Recognition of a halobacterial ASCH domain by a minibinder

The surface that the binder covered on this ASCH domain-containing protein from Halobacteria had two neighbouring parts. A helix and the loop after it offered a patch of methionine and aromatic side chains, while a strand and its adjoining loop offered arginine, asparagine and accessible backbone groups.

Target sequence: MSESDPADASANDPADLLPNDRVKQAALSGDVTQLHRGNRYGEEGDTFDIDGVTFELTEVTERKLGDMTDEDAKREGSPSLAAYKERMVEAHGGNFEWDDDADVVRHQFARVE

Starting binder, 70 residues: SLSEEKKKEVREILKELEKKYPNEANFLSLFPTKKDPEKLARLLINLMEYYEKQGKNFSEYIKRLKKILQ

The two are predicted to dock like this:
Amino acid sequence: MSESDPADASANDPADLLPNDRVKQAALSGDVTQLHRGNRYGEEGDTFDIDGVTFELTEVTERKLGDMTDEDAKREGSPSLAAYKERMVEAHGGNFEWDDDADVVRHQFARVE
Amino acid sequence: SLSEEKKKEVREILKELEKKYPNEANFLSLFPTKKDPEKLARLLINLMEYYEKQGKNFSEYIKRLKKILQ
Repeated sequence: MSESDPADASANDPADLLPNDRVKQAALSGDVTQLHRGNRYGEEGDTFDIDGVTFELTEVTERKLGDMTDEDAKREGSPSLAAYKERMVEAHGGNFEWDDDADVVRHQFARVE
Repeated sequence: SLSEEKKKEVREILKELEKKYPNEANFLSLFPTKKDPEKLARLLINLMEYYEKQGKNFSEYIKRLKKILQ
């Protein structure tokens, strides 16, 4: 089988789920316990390290963006789904439109010591 | 459509943006980078031009992305 886009296949390292240090620190503190991303970054049972602390992907679920709830937003560090949406839309000057039919992947994770 | 090398460059620019400018890149975390790399490149240009109006310097990234889209 010939792949026309091999760089995409190599991008699925579970460590890349958390794209920046601020989110990594929130995961370490327990303030963030899941993330929705546009790509899949691993399978249930996969592990990743943050500053020597091991985390495990406990659930990985393919969903629609419109399936997100207030509880999802709270697990991702926002006080509500409305606040989550405002952060996503406002941060780019209206270039992002919230599309309930967009495919996303919810990654839930827990600290393993 | 874009060559493999150009697709890789667009995704690399996105990764750099996510790491260096997390607030500016926040919504891009939900974008499926494999589905439409040309749309991603146009979205990045629009985002970066928006932030240049606010005084940030993205001129080199914008030049690279526009060249990719030629």

All structures and binding outcomes here were predictions, with no experimental measurements behind them.

At the start, a long binder loop laid F27 and L30 against the patch around target M88, while its S29 and T33 hydrogen-bonded along target R37 to N39. The binder's first helix supplied salt bridges, and its second rested near target H92 and N95. Each candidate was made from and compared with the baseline, the best design up to that point.

Candidate 1. R11V/S29H was predicted to strengthen binding and became the baseline. In the binder loop, H29 kept serine's backbone hydrogen bonds to target R37 and G38 and also reached M88. V11, in the first helix, gave up a salt bridge to target D5, while binder E18 and Y51 gained hydrogen bonds to target N20 and H92, respectively. The larger histidine may have improved the fit, but neither mutation was tested alone.

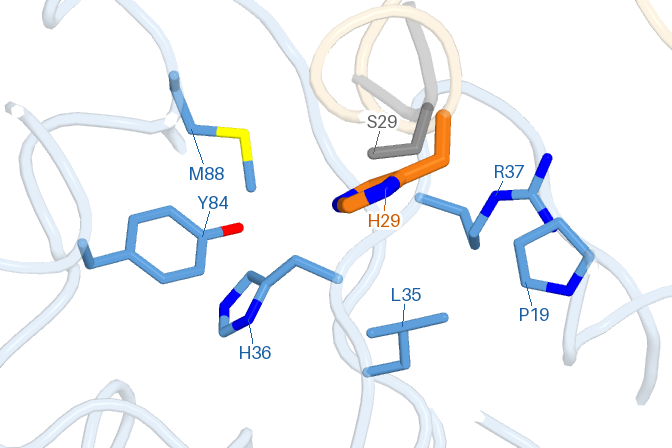
S29H, with the old side chain in gray, the new one in orange, and target residues including R37, Y84 and M88 in blue. Each close-up shows one of several predicted models, with close polar atoms joined by dashes; some don't hold up in repeat predictions, and the text doesn't count them.

Candidate 2. For T33S/N46D/Y50H, binding was expected to be far weaker than the baseline's. Binder T33 had hydrogen-bonded to target N39. In the second helix, Y50 had rested on target H92 and G93, and N46 had only grazed N95. The candidate could not be placed reliably on the target, so the cause remained unclear.

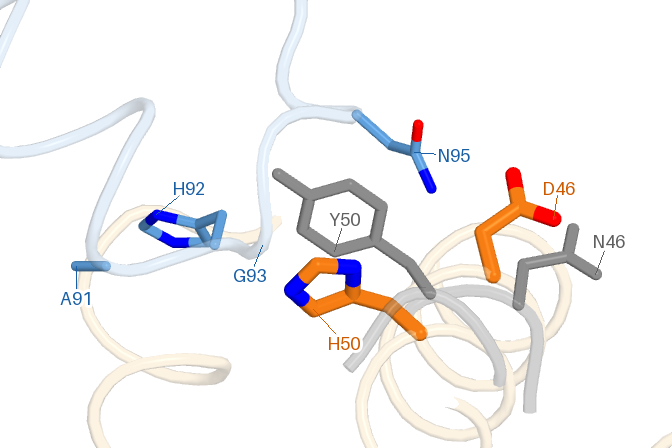
Y50H and N46D beside target A91, H92, G93 and N95.

Candidate 3. With F27Y/P32Y/T33H in place, the binder was predicted to bind far more loosely. Binder F27 had nestled among target M88, H92, N95 and F96, while P32 had skimmed G38 and N39 beside the hydrogen bonds of binder T33. No dependable binding geometry emerged. Three enlarged side chains may have overcrowded the loop.

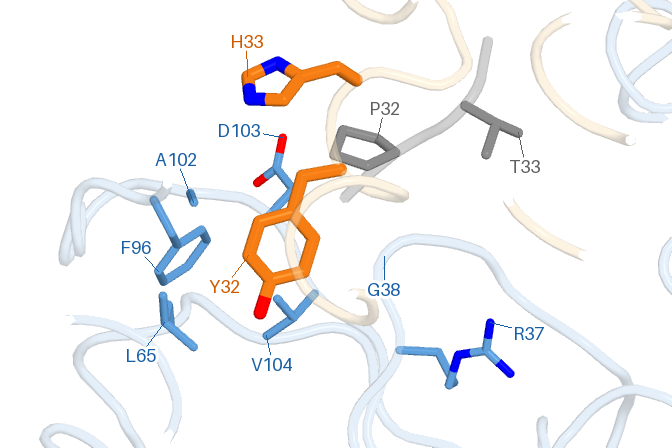
P32Y and T33H overlaid on the baseline pose, near target R37, G38, F96 and V104.

Candidate 4. N26P made the binder bind better in the prediction and was carried forward. Asparagine's hydrogen bond to target H92 gave way to proline packing against R87 and H92. Binder F31 gained contact with target F96, although binder H29 and L43 lost theirs with M88 and N95. Proline restricts the backbone, so it plausibly helped hold the loop in a shape suited to binding.

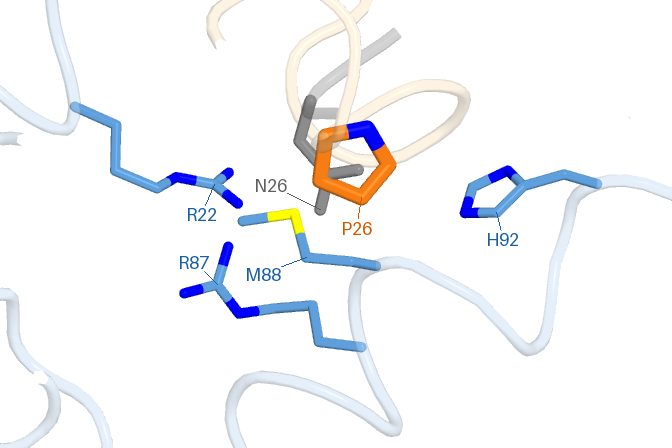
N26P among target R22, R87, M88 and H92.

Candidate 5. The computed affinity of N23S/L47I was lower than the baseline's. The shorter S23 lost the loop's hydrogen bond to target R22. In the second helix, I47 touched target H92 as well as N95, but binder L30 and F31 parted from target F96, and binder Y51 lost its bond to H92. These losses apparently outweighed the added packing.

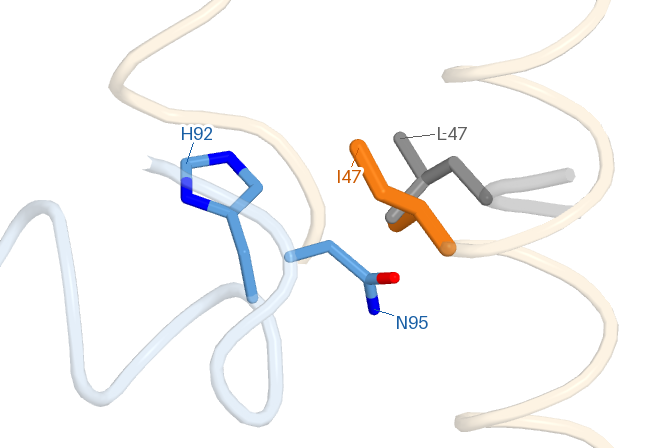
L47I next to target H92 and N95.

Candidate 6. E24R/F31Q appeared highly detrimental to predicted binding, and the binder's placement became uncertain. In the loop, E24 had scarcely met target H92, whereas F31 had leaned on target F96. Trading that aromatic contact for a polar amide was a likely cost, although the charge reversal at position 24 could also have contributed.

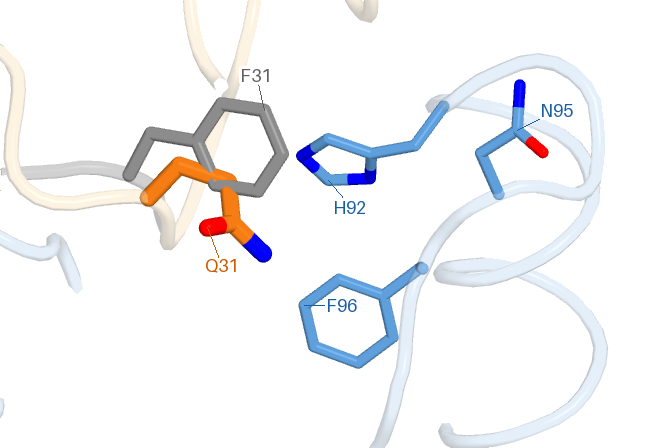
F31Q with target H92, N95 and F96.

Candidate 7. P32K/K34R/Y51K was predicted to weaken binding greatly, and gave no trustworthy complex. Binder K34 had hydrogen-bonded to the backbone of target S10, and binder Y51 to target H92. P32 had lightly touched target G38 and N39, so a lysine there might have been repelled by nearby R37, though the mutations could not be judged separately.

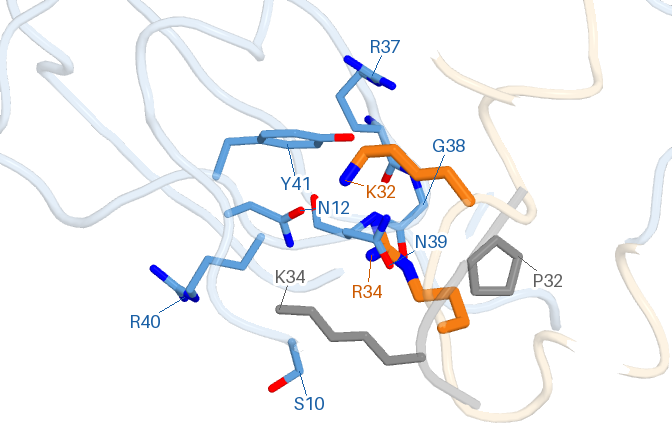
K34R and P32K overlaid on the baseline pose, near target S10, R37, N39 and R40.

Candidate 8. For P32D/T33I/K34I, binding was expected to be far stronger, and this candidate became the baseline. The binder shifted on the target. Where proline had made little contact, D32 formed a salt bridge with target R37 and hydrogen bonds to the G38 and N39 backbone and the N39 and Y41 side chains. I33 exchanged threonine's bonds to N39 for nonpolar packing on target A102 and V104, while I34 lost the S10 bond and found no lasting partner. Binder P26 stopped packing on target R87 and H92, but its backbone and that of F27 now bonded to H92. A carboxylate seemed well matched to a site rich in hydrogen-bond donors, though the gain belonged to the mutations jointly.

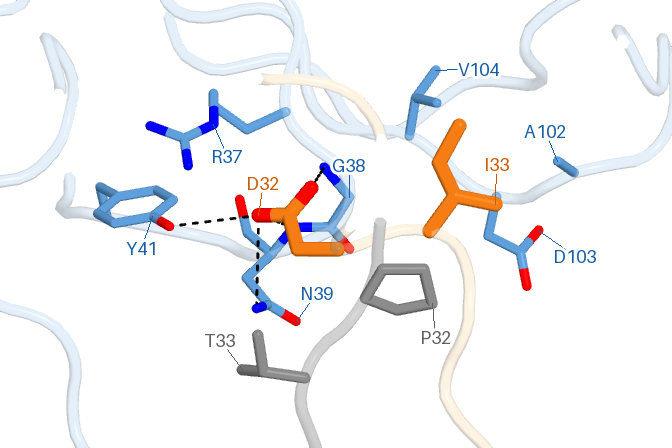
P32D and T33I with target R37, G38, N39, Y41, A102 and V104.

Candidate 9. Once it carried F31T, the binder was predicted to hold the target far more loosely. Phenylalanine had packed against target H92 and F96; threonine offered only a hydrogen bond to H92. The backbone bonds from binder P26 and F27 to H92 also disappeared, suggesting that the ring both covered the aromatic patch and supported the surrounding loop.

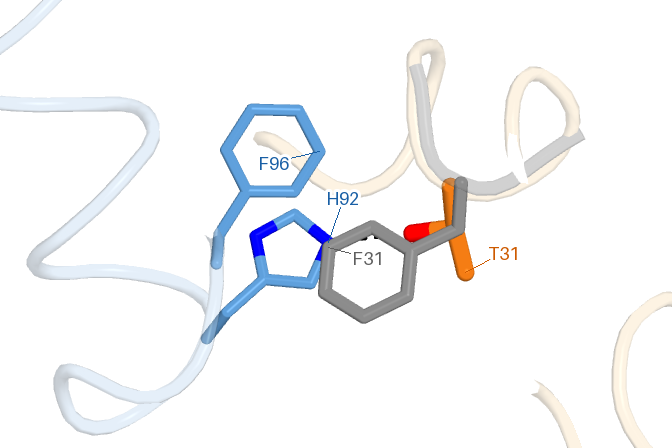
F31T beside target H92 and F96.

Candidate 10. P22K/K35I made the modelled binding much worse, leaving the arrangement of the complex in doubt. Binder P22 had rested on target N20, and binder K35 had hydrogen-bonded to target N39 and the G38 backbone. Losing a rigid residue at one end of the loop and a polar side chain at the other may have loosened it.

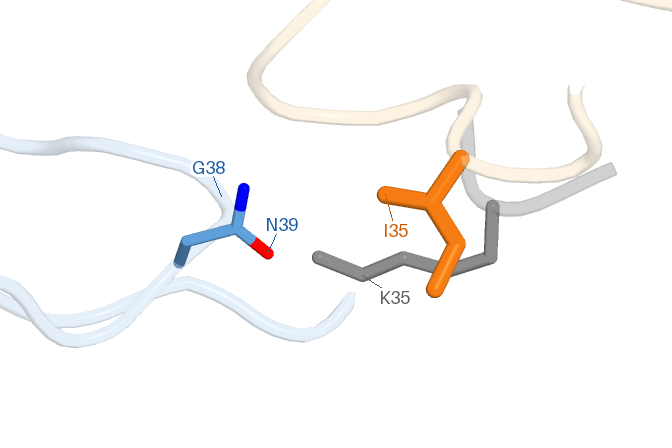
K35I overlaid on the baseline pose, beside target G38 and N39.

Candidate 11. The predicted affinity of P26D/L30Y/I33F was far below the baseline's. The binder moved, and D26 traded the backbone bond to target H92 for a salt bridge with R22. Y30 hydrogen-bonded to target R87 but lacked leucine's contacts with H36 and F96. F33 spread toward target H36, L65 and M88, while binder F27 left M88 and binder E18 left target P19 and N20. The new contacts seemingly came at the expense of a better overall fit.

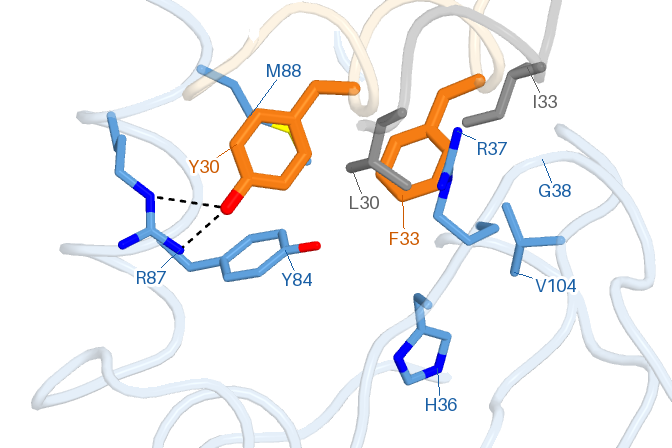
I33F and L30Y among target H36, Y84, R87, M88 and V104.

Candidate 12. P22D/D32Y/L43N appeared very harmful to computed binding. Y32 still lay against target R37 but made none of aspartate's polar interactions, and N43, in the second helix, largely lost leucine's contact with target N95. D22 added a hydrogen bond to the backbone of target R22, which probably could not make up for the network lost at position 32.

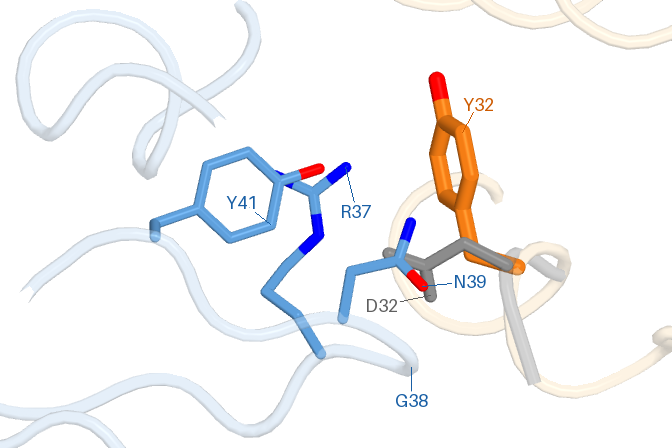
D32Y with target R37, G38, N39 and Y41.

Candidate 13. F31L/K35R/Y51D was predicted to weaken binding sharply. R35 reproduced lysine's hydrogen bonds to target G38 and N39. However, L31 kept target F96 while losing H92, binder L28 also left H92, and D51 lacked tyrosine's bond to the backbone of target A91. The contacts pointed to the removal of the aromatic side chains, without showing which mattered more.

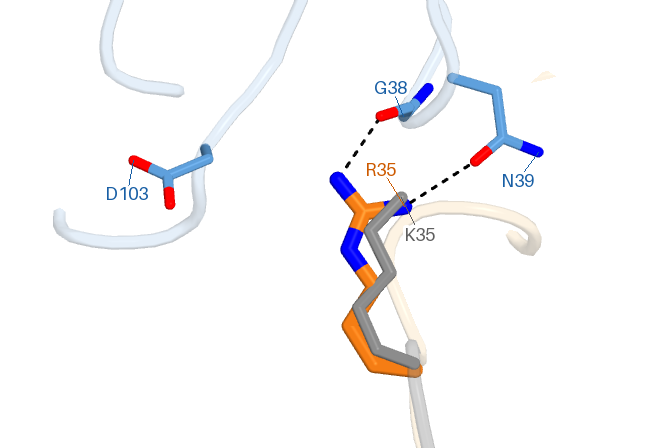
K35R near target G38, N39 and D103.

Candidate 14. For D32E/Y50F, binding was expected to be weaker than the baseline's. F50 sat on target H92 and G93 as tyrosine had. E32 kept the salt bridge to target R37 and much of the hydrogen bonding, but missed the N39 side-chain bond, and binder H29 lost its hold on R37. Glutamate's extra methylene may have strained the local fit, though a role for the missing hydroxyl was not excluded.

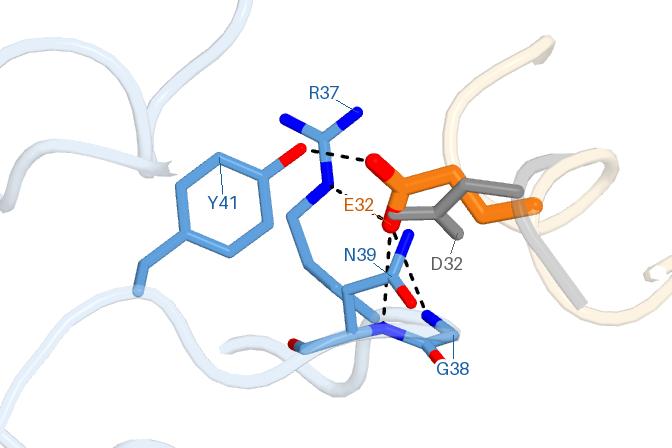
D32E beside target R37, G38, N39 and Y41.

Candidate 15. With L43F in its second helix, the binder was modelled as binding far more loosely. Leucine had touched target N95, whereas phenylalanine turned to F96. Binder F27 and L28 lost interactions with target H92, and binder H29 lost a hydrogen bond to target Y84. The bulkier ring probably disturbed the seating of the loop.

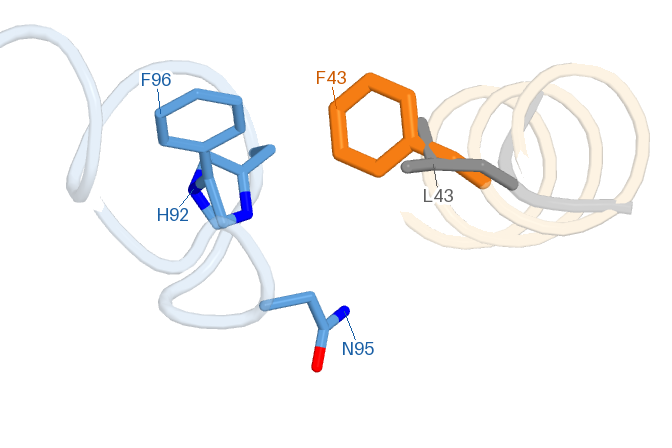
L43F with target H92, N95 and F96.

Candidate 16. P26Q made the binder bind much worse in the prediction. Glutamine lay against target R22, and the backbone hydrogen bond from position 26 to target H92 was lost. Together with proline's earlier advantage over asparagine, this suggested that a constrained backbone served better here than a flexible polar side chain.

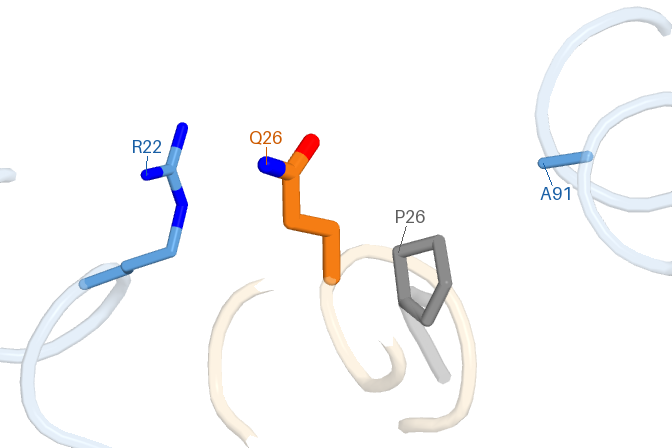
P26Q near target R22 and A91.

Candidate 17. The computed affinity of F27G/F31D/Y50F was far lower than the baseline's, and no convincing placement was found. Binder F27 had covered target R87, M88 and A91, and binder F31 had covered H92 and F96. Stripping both rings from the loop seemed a likelier cause than the conservative change at Y50, which had rested on target H92 and G93.

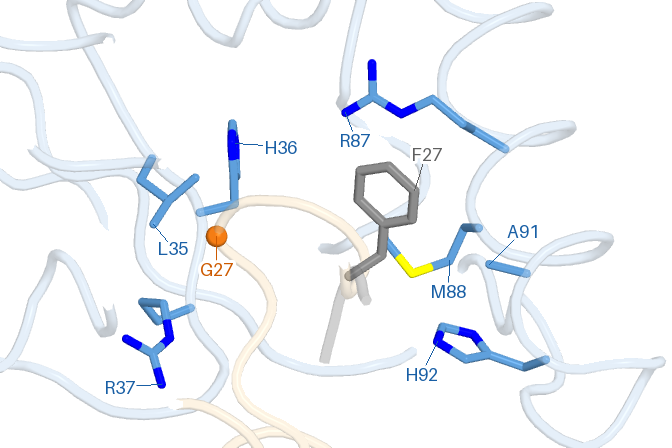
F27G overlaid on the baseline pose, with target residues including R87, M88, A91 and H92.

Candidate 18. D32G appeared severely detrimental to predicted binding, and the binder could no longer be positioned with confidence. The mutation removed the side chain that had engaged target R37, G38, N39 and Y41. As a lone change, it gave the most direct evidence for the aspartate's importance, although glycine's flexibility may have added to the loss.

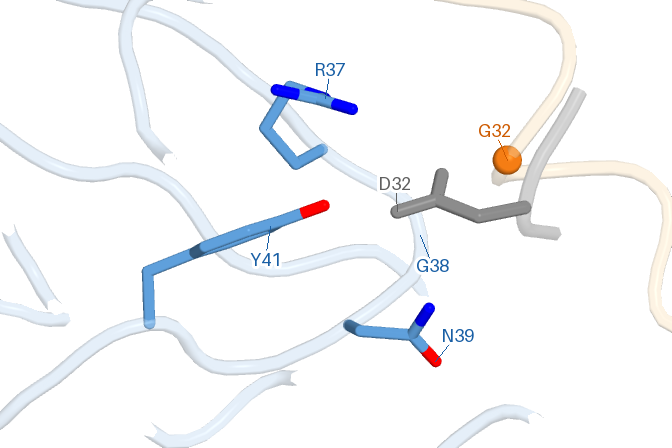
D32G with target R37, G38, N39 and Y41.

The best design overall was candidate 8, which carried R11V/N26P/S29H/P32D/T33I/K34I. It was predicted to bind far better than the starting binder, and its interface was modelled with confidence.

Final binder: SLSEEKKKEVVEILKELEKKYPNEAPFLHLFDIIKDPEKLARLLINLMEYYEKQGKNFSEYIKRLKKILQ

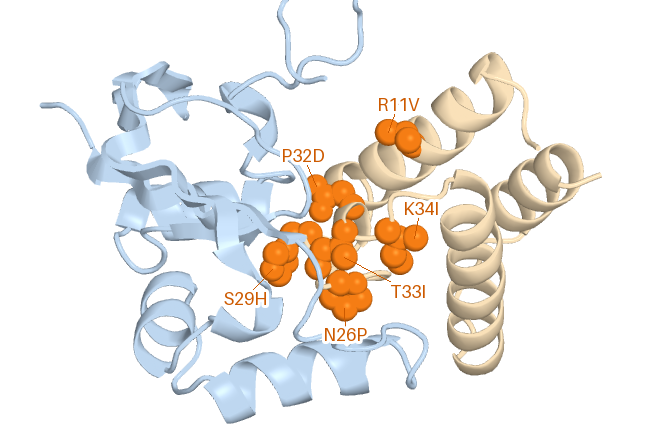
The whole final complex, with the target in pale blue, the binder in pale orange, and side chains that differ from the start as orange spheres.

The predictions favored a binder loop that matched both parts of the target surface. At the polar site formed by target R37, G38, N39 and Y41, they favored a short carboxylate, binder D32. Against target H92 and F96 they favored an aromatic ring, binder F31, with proline at position 26 apparently shaping the loop and leucine at position 43 lying beside target N95. Single mutations supported each of these choices.

Less direct evidence favored hydrophobic binder residues F27 and L30 around target M88, and I33 against target A102 and V104. Binder E18, N23, H29 and K35 supplied polar contacts, while L47, Y50 and Y51 covered the target from A91 to N95. The predictions disfavored removing the acid at position 32, and possibly lengthening it, as well as replacing the loop's phenylalanines with small or polar residues, giving up P26, or putting a bulky ring at position 43. A new contact was seldom worth having if it displaced the loop from target H92 or R37.